Tuning a nanobody against a plant acyl carrier protein

The target is acyl carrier protein from a flowering plant (Magnoliopsida): MQAARNAIRLLRSFPPPPPAALVWVPAGSRRVSSQASAAAVLLEKQEVTDRVLDLLRSCPFIDPSKVSPTANFKNDLQLDMLDNVQVMVAVEEEFAVEIPNSEADKISSAAHLIDYIAAHPQAK

The starting nanobody, numbered sequentially rather than by an antibody scheme: EVQLVESGGGLVQTGDSLRLSCAASGSTSGISVWAWFRQAPGKQRELVARVDDYGNTRYADFAKVRFTISRDTAKQTVYLQMSSLRPEDTAVYYCAVAQGDSLYWGQGTQVTVSS

Folding the sequences together gives this model.
């Protein structure tokens, strides 16, 4: 990945929790030598959910009390199409992905966004 | 169905002013929000300013003092007046409109601000 440094969310977690480098890998995982696509490690859906909800709650144009994993952007969060663009830009920064406009236009809820990111092979 | 054409970009000096224009054509009835976004090299596209069909505006923090969005509804045109330009304002500026559940983008106009 060229200079695409994962943008650190400096506003909320300046001192990050203990680094993931302490994560122990079970010995059984060595049995499967390198898999064909070493670059594709999907994020866990729960992690994506937590990060998406925190991101939505931090938006100044979103009422944090209305944020839920199923919130509809238009009906529940009262976002218009341009607010959606701003949300998608924040998502791209948070997960270090690029979301084409054609895909971003189709994402209308937190649930859809979570599923999109959780299935994205490049999301970090 | 909506086509957007930006114009007015160019090379200017620090401190200069510049006015961008974005003309909408095609099936333009029902446009509810007009906006300017910008994208600098290696950065994500970001909102500069928006105005809805009630006249309500919203500006990014960097734009609140120096930029003004306005519209000419008879001409289906939105403008961005930029003042006190700085090198960090160098970017491609994109017009966007929301119409119902559709979002349309222009091709962009380059603004370059030299020191």
């Amino acid at each position: 990945m060229q200079a695409a440094r994962n943008a650190i969310r400096l506003l909320r977690s300046f001192p990050p929790p203990p680094p993931a480098a302490l994560v122990w890998v079970p010995a059984g995982s060595r049995r499967v030598s390198s898999q064909a696509s070493a670059a594709a490690v999907l994020l866990e859906k729960q992690e994506v959910t937590d990060r998406v909800l925190d991101l939505l709650r931090s938006c100044p144009f979103i009422d944090p009390s209305k944020v839920s994993p199923t919130a509809n952007f238009k009906n529940d969060l009262q976002l218009d199409m341009l607010d959606n663009v701003q949300v998608m830009v924040a998502v791209e920064e948070e997960f270090a992905v690029e979301i084409p406009n054609s895909e971003a236009d189709k994402i209308s809820s937190a649930a859809h966004l979570i599923d999109y990111i959780a299935a994205h092979p490049q999301a970090k | 169905e909506v086509q957007l054409v930006e114009s007015g970009g160019g090379l200017v000096q620090t401190g200069d002013s510049l006015r961008l224009s974005c003309a909408a054509s095609g099936s333009t009835s029902g446009i509810s929000v007009w906006a300017w976004f910008r994208q600098a090299p290696g950065k994500q596209r970001e909102l500069v300013a928006r105005v809805d069909d009630y006249g309500n505006t919203r500006y990014a923090d960097f734009a609140k003092v120096r930029f003004t969005i306005s519209r000419d509804t008879a001409k289906q045109t939105v403008y961005l007046q930029m003042s006190s330009l700085r090198p960090e304002d160098t970017a491609v500026y994109y017009c966007a409109v929301a119409q119902g559940d559709s979002l349309y983008w222009g091709q962009g106009t380059q603004v370059t601000v030299s020191s």

None of these binders has been made or tested, so every structure and every effect on binding is a prediction.

What happens if the starting nanobody takes A35L in CDR1 and R50Y in CDR2?

Result: The modelled interaction gets weaker. Originally, the binder's A35 rests against target L82, and its R50 forms salt bridges with target D80 and D83. Tyrosine cannot supply that positive charge, and leucine may crowd L82. The variant has no dependable pose, so both explanations are inferences, and the starting design remains the current lead.

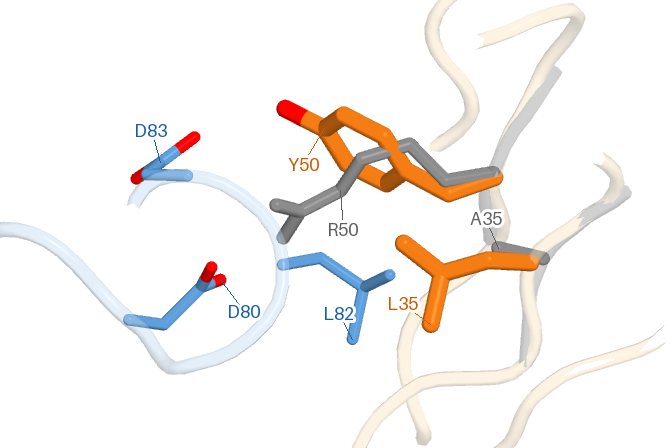
R50Y and A35L near target D80, L82 and D83, with old side chains gray, new ones orange and target residues blue. Here and below, any dashes link polar atoms that lie close in one sampled model; the text follows the consensus of the predictions, so the two can differ.

How does the current lead respond to R50T together with G100L in CDR3?

Result: This pair is expected to hurt. Threonine is polar but short and neutral, a poor substitute for an arginine reaching toward the target's aspartates. The binder's G100 only grazes target M81, and the model cannot place the variant well enough to show whether leucine adds anything there.

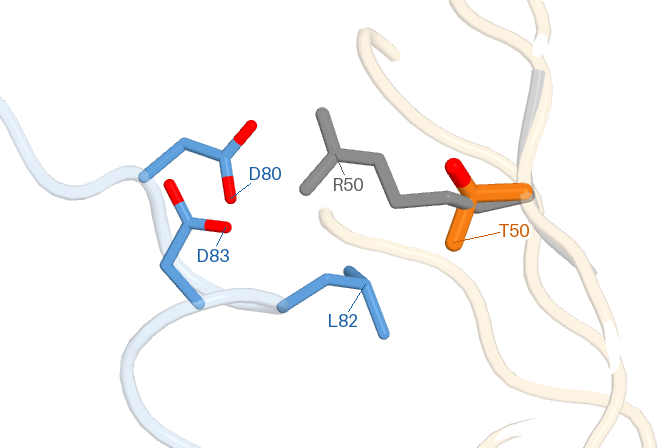
R50T beside target D80, L82 and D83.

What about R50V, with G100A and L103N in CDR3?

Result: Again the modelled interaction weakens, leaving no reliable pose. The binder's L103 normally lies against target L82, a pairing of oily side chains that polar asparagine would probably spoil. Valine also removes the charge at position 50, so the loss cannot be assigned to one swap.

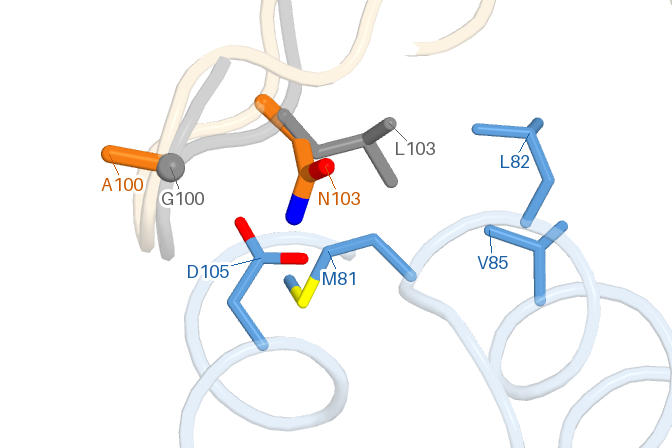
L103N and G100A near target M81, L82 and V85.

Suppose R50K is paired with D101T in CDR3. What follows?

Result: The swaps are expected to hurt binding. Lysine keeps the positive charge, but lacks the broad guanidinium group with which arginine can span target D80 and D83. Charge alone may be insufficient, although the variant's placement is uncertain and it also changes the binder's D101, which brushes target K74 and M81.

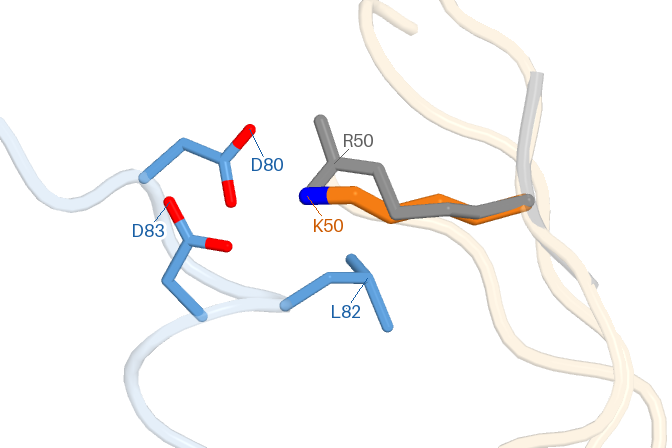
R50K beside target D80, L82 and D83.

What do R58L in CDR2 and D101A do?

Result: They give a weaker modelled interaction, and the starting design stays ahead. The binder's R58 also forms a salt bridge with target D83, which leucine cannot do. Losing it seems a likelier cause than trimming the lightly engaged D101, but there is no trustworthy pose to confirm that.

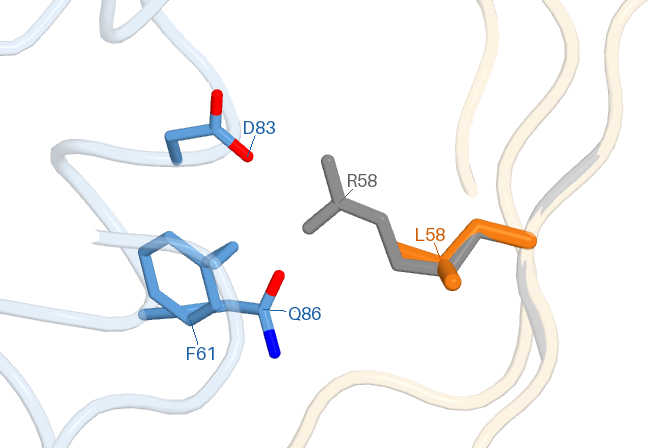
R58L among target F61, D83 and Q86.

Where do W34M in CDR1 and Y54D in CDR2 take the design?

Result: The modelled interaction gets stronger, and this variant becomes the current lead. Neither position holds a steady contact with the target, before or after. The pose shifts, however: the binder's framework Q44 gains packing against target V89, while its A35 leaves target L82. The effect may be indirect, through loop shape, but the contacts do not explain it.

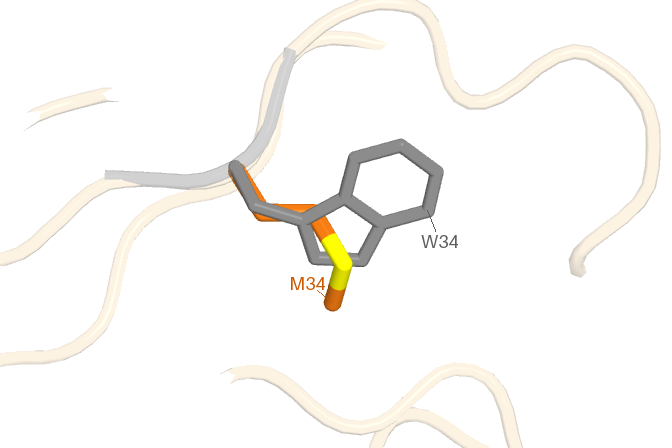
W34M, with no target residue close enough to be drawn.

On that background, what comes of S32N and V33N in CDR1, plus A98I in CDR3?

Result: This set is expected to help, and all three swaps pass into the current lead. The binder's A98 had no steady contact in the shifted pose, whereas I98 nestles against target D80, M81 and L82. A larger, branched hydrophobic side chain plausibly fills space that alanine leaves empty.

In CDR1, position 32 stays clear of the target, and N33 merely skims D80 and L82 where valine had pressed on L82. Elsewhere, the binder's A35 and R50 pick up target L82, and its L103 picks up M81. I98 offers the most visible explanation, though its contribution is not isolated.

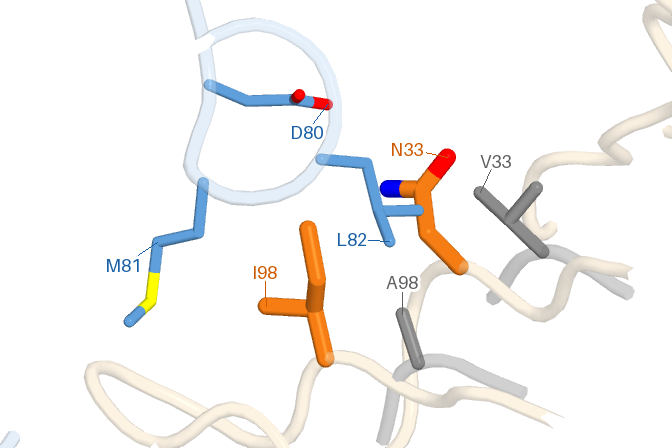
A98I and V33N beside target D80, M81 and L82.

How does the current lead fare with R58K, D101M and L103Y?

Result: Its modelled interaction becomes much weaker. In the current lead, the binder's R58 lies against target F61 as well as pairing with D83, and its L103 fits against target I8, M81 and L82. Lysine lacks arginine's flat end, and tyrosine may be the wrong shape for leucine's place. With no credible pose, the role of M101 is unknown.

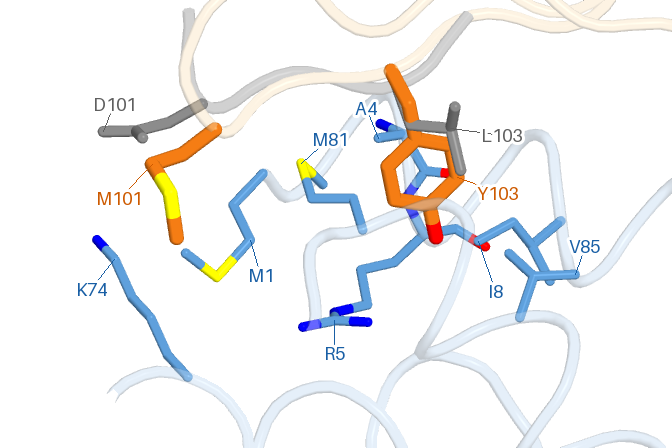
L103Y and D101M near target I8, K74, M81 and V85.

Now consider R50N, I98F and D101V. Which way does the prediction move?

Result: The combination is expected to hurt badly, and the model finds no convincing placement. Asparagine can donate hydrogen bonds, but has neither the charge nor the reach that R50 brings to target D80, D83 and L82. Phenylalanine keeps binder position 98 hydrophobic, yet its rigid ring may not fit where isoleucine does.

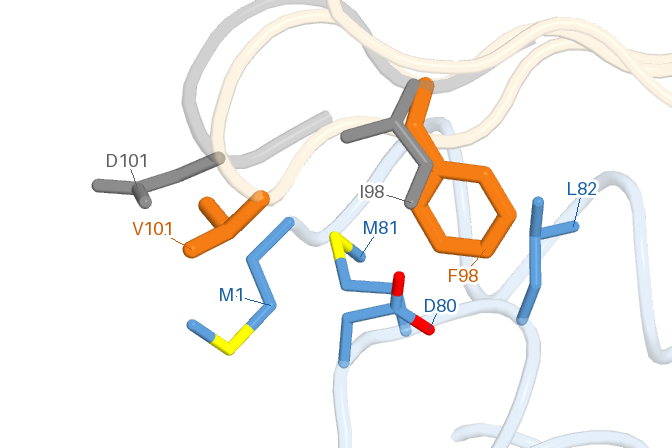
I98F and D101V near target D80, M81 and L82.

What if I98F comes with R58P instead?

Result: Here too the modelled interaction weakens sharply, with no dependable pose. Proline gives up the binder's salt bridge to target D83 and may distort the CDR2 backbone. Both variants containing F98 fare poorly, but each also loses an interface arginine, so phenylalanine is not shown to be the cause.

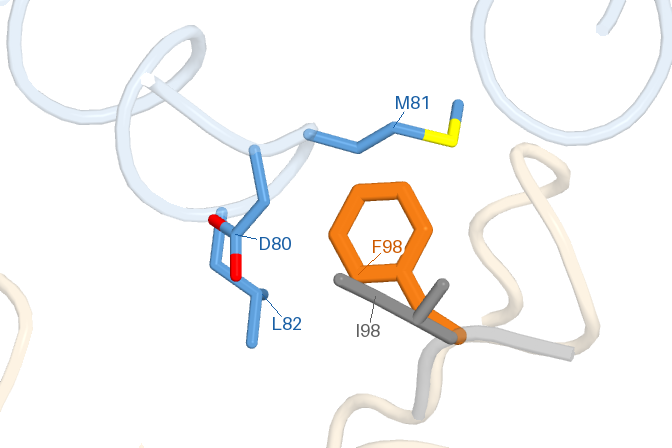
I98F beside target D80, M81 and L82.

What is the effect of R50E with L103T?

Result: These swaps are expected to hurt a great deal. Glutamate would put a negative charge opposite target D80 and D83, turning attraction into repulsion. Threonine offers less hydrophobic surface than leucine to target M81 and L82. Either could account for the model's inability to settle the complex.

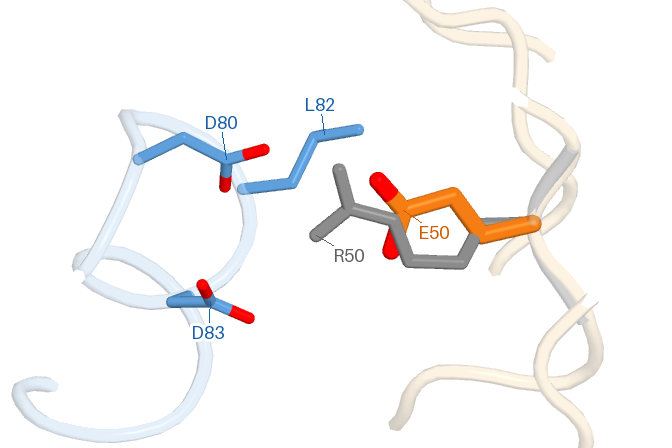
R50E beside target D80, L82 and D83.

Both arginines stay in the next variant, which carries N33T and L103E. How does it do?

Result: The modelled interaction is far weaker, and its geometry is unresolved. The binder's N33 makes only glancing contact, so suspicion falls mainly on position 103. Glutamate there would face target I8, M81 and L82, and burying a charge among oily side chains is usually costly.

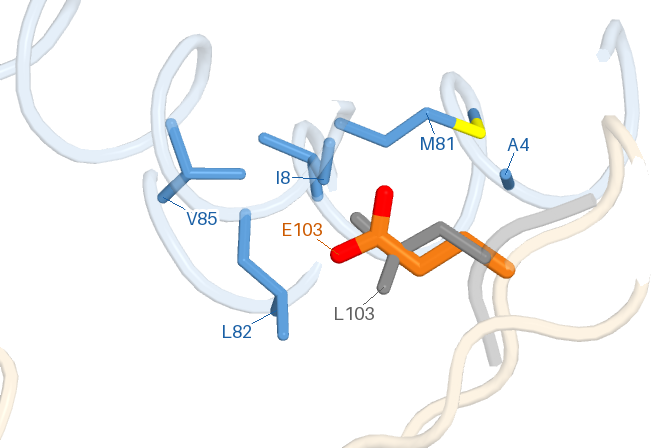
L103E among target I8, M81, L82 and V85.

What happens with I98V and D101H, both in CDR3?

Result: The pair is expected to hurt considerably. Valine is just one carbon smaller than isoleucine, which might loosen the fit against target D80, M81 and L82. Histidine replaces a negative charge with a ring near target M81. The binder's D101 hardly meets the target, so the known contacts do not readily explain so large a loss, and no reliable new pose emerges.

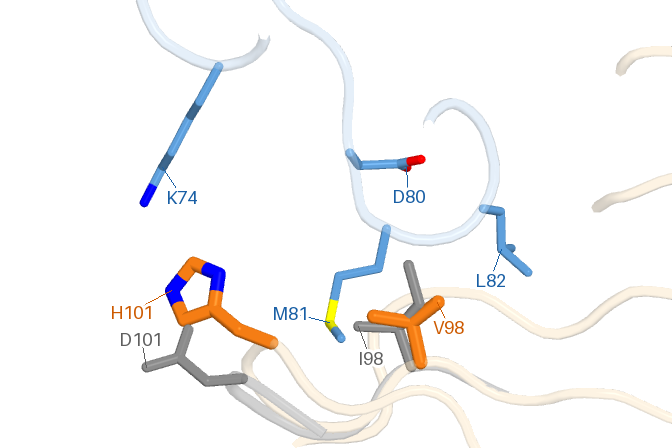
I98V and D101H near target K74, D80, M81 and L82.

And how about R58D alongside I98L?

Result: A much weaker modelled interaction follows, again without a settled pose. Aspartate at binder position 58 would probably repel target D83. Leucine matches isoleucine in size but branches farther from the backbone. That difference in shape could matter, though the charge reversal might be enough by itself.

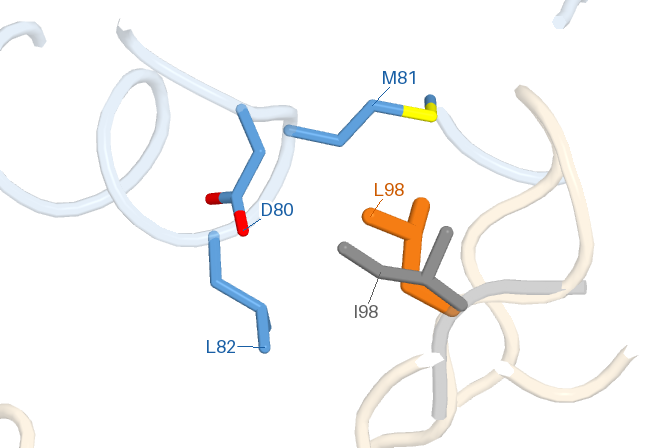
I98L beside target D80, M81 and L82.

What do three CDR3 swaps, A96Y, D101S and L103V, bring?

Result: Together they are expected to hurt severely. The binder's A96 sits at the fringe of target L82, where there may be no room for tyrosine. Valine at 103 stays hydrophobic but may fall short of target M81 and L82, and serine removes the charge at 101. The variant cannot be placed with confidence, so these remain possibilities.

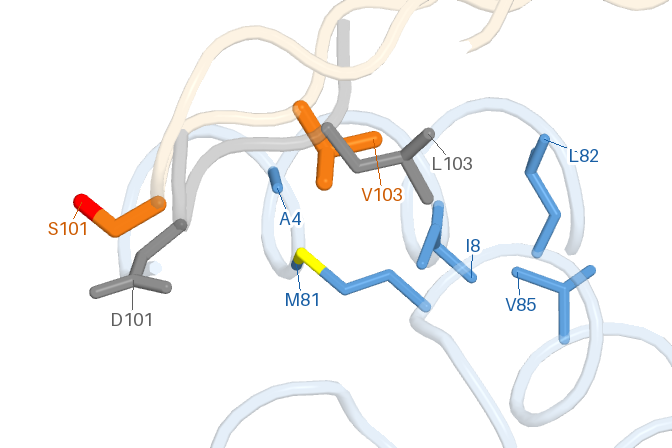
L103V and D101S near target I8, M81, L82 and V85.

How does the current lead respond to N33V, which restores the original residue, together with G100E?

Result: The modelled interaction gets stronger, and both swaps are kept. V33 skims target D80 and L82 much as asparagine did, and position 100 has no steady contact before or after. The pose shifts, with the binder's Q44 gaining a hydrogen bond to target E92 and its W105 gaining contact with L82, while its A35 and R50 lose their packing on L82. The benefit may come from this reseating, but neither swap's own contacts explain it.

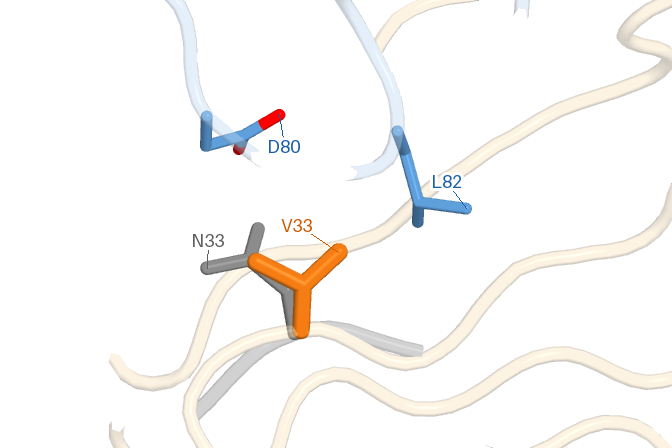
N33V beside target D80 and L82.

That variant is the best overall, carrying S32N, W34M, Y54D, A98I and G100E relative to the start. Its modelled interaction is far stronger than the starting design's, although confidence in the predicted interface is only moderate.

Its sequence is: EVQLVESGGGLVQTGDSLRLSCAASGSTSGINVMAWFRQAPGKQRELVARVDDDGNTRYADFAKVRFTISRDTAKQTVYLQMSSLRPEDTAVYYCAVIQEDSLYWGQGTQVTVSS

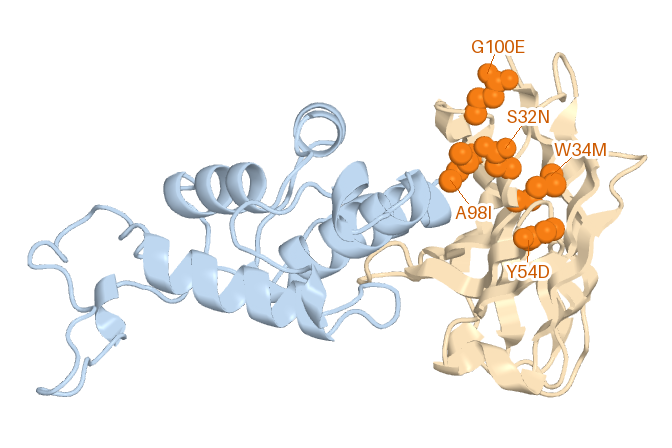
The whole final complex, with the target pale blue, the binder pale orange and side chains that differ from the start as orange spheres.

So what does this target want from a binder? The predictions favor hydrophobic cover for the helical patch at target M81, L82 and V85. The binder's I98 and L103 lie against M81 and L82, and its aromatic framework residues F37 and W105 against L82 and V85. Farther along, binder F37 and L47 meet target Q86, while binder Q44 rests on V89 and E93 and hydrogen bonds to E92. These framework positions are never swapped, so their support comes from contacts alone.

Beside that patch, the predictions favor arginine at binder positions 50 and 58, with R50 pairing with target D80 and D83, and R58 pairing with D83 while lying against F61. Every variant that replaces either one is expected to hurt, even with lysine, as is every variant that replaces I98, L103 or the peripheral D101. Because swaps always come in groups, these are patterns and not proof for single positions. They argue for keeping those residues, and especially against acidic side chains facing the target's aspartates or polar ones facing its oily patch, while leaving room to explore loop positions with little direct contact.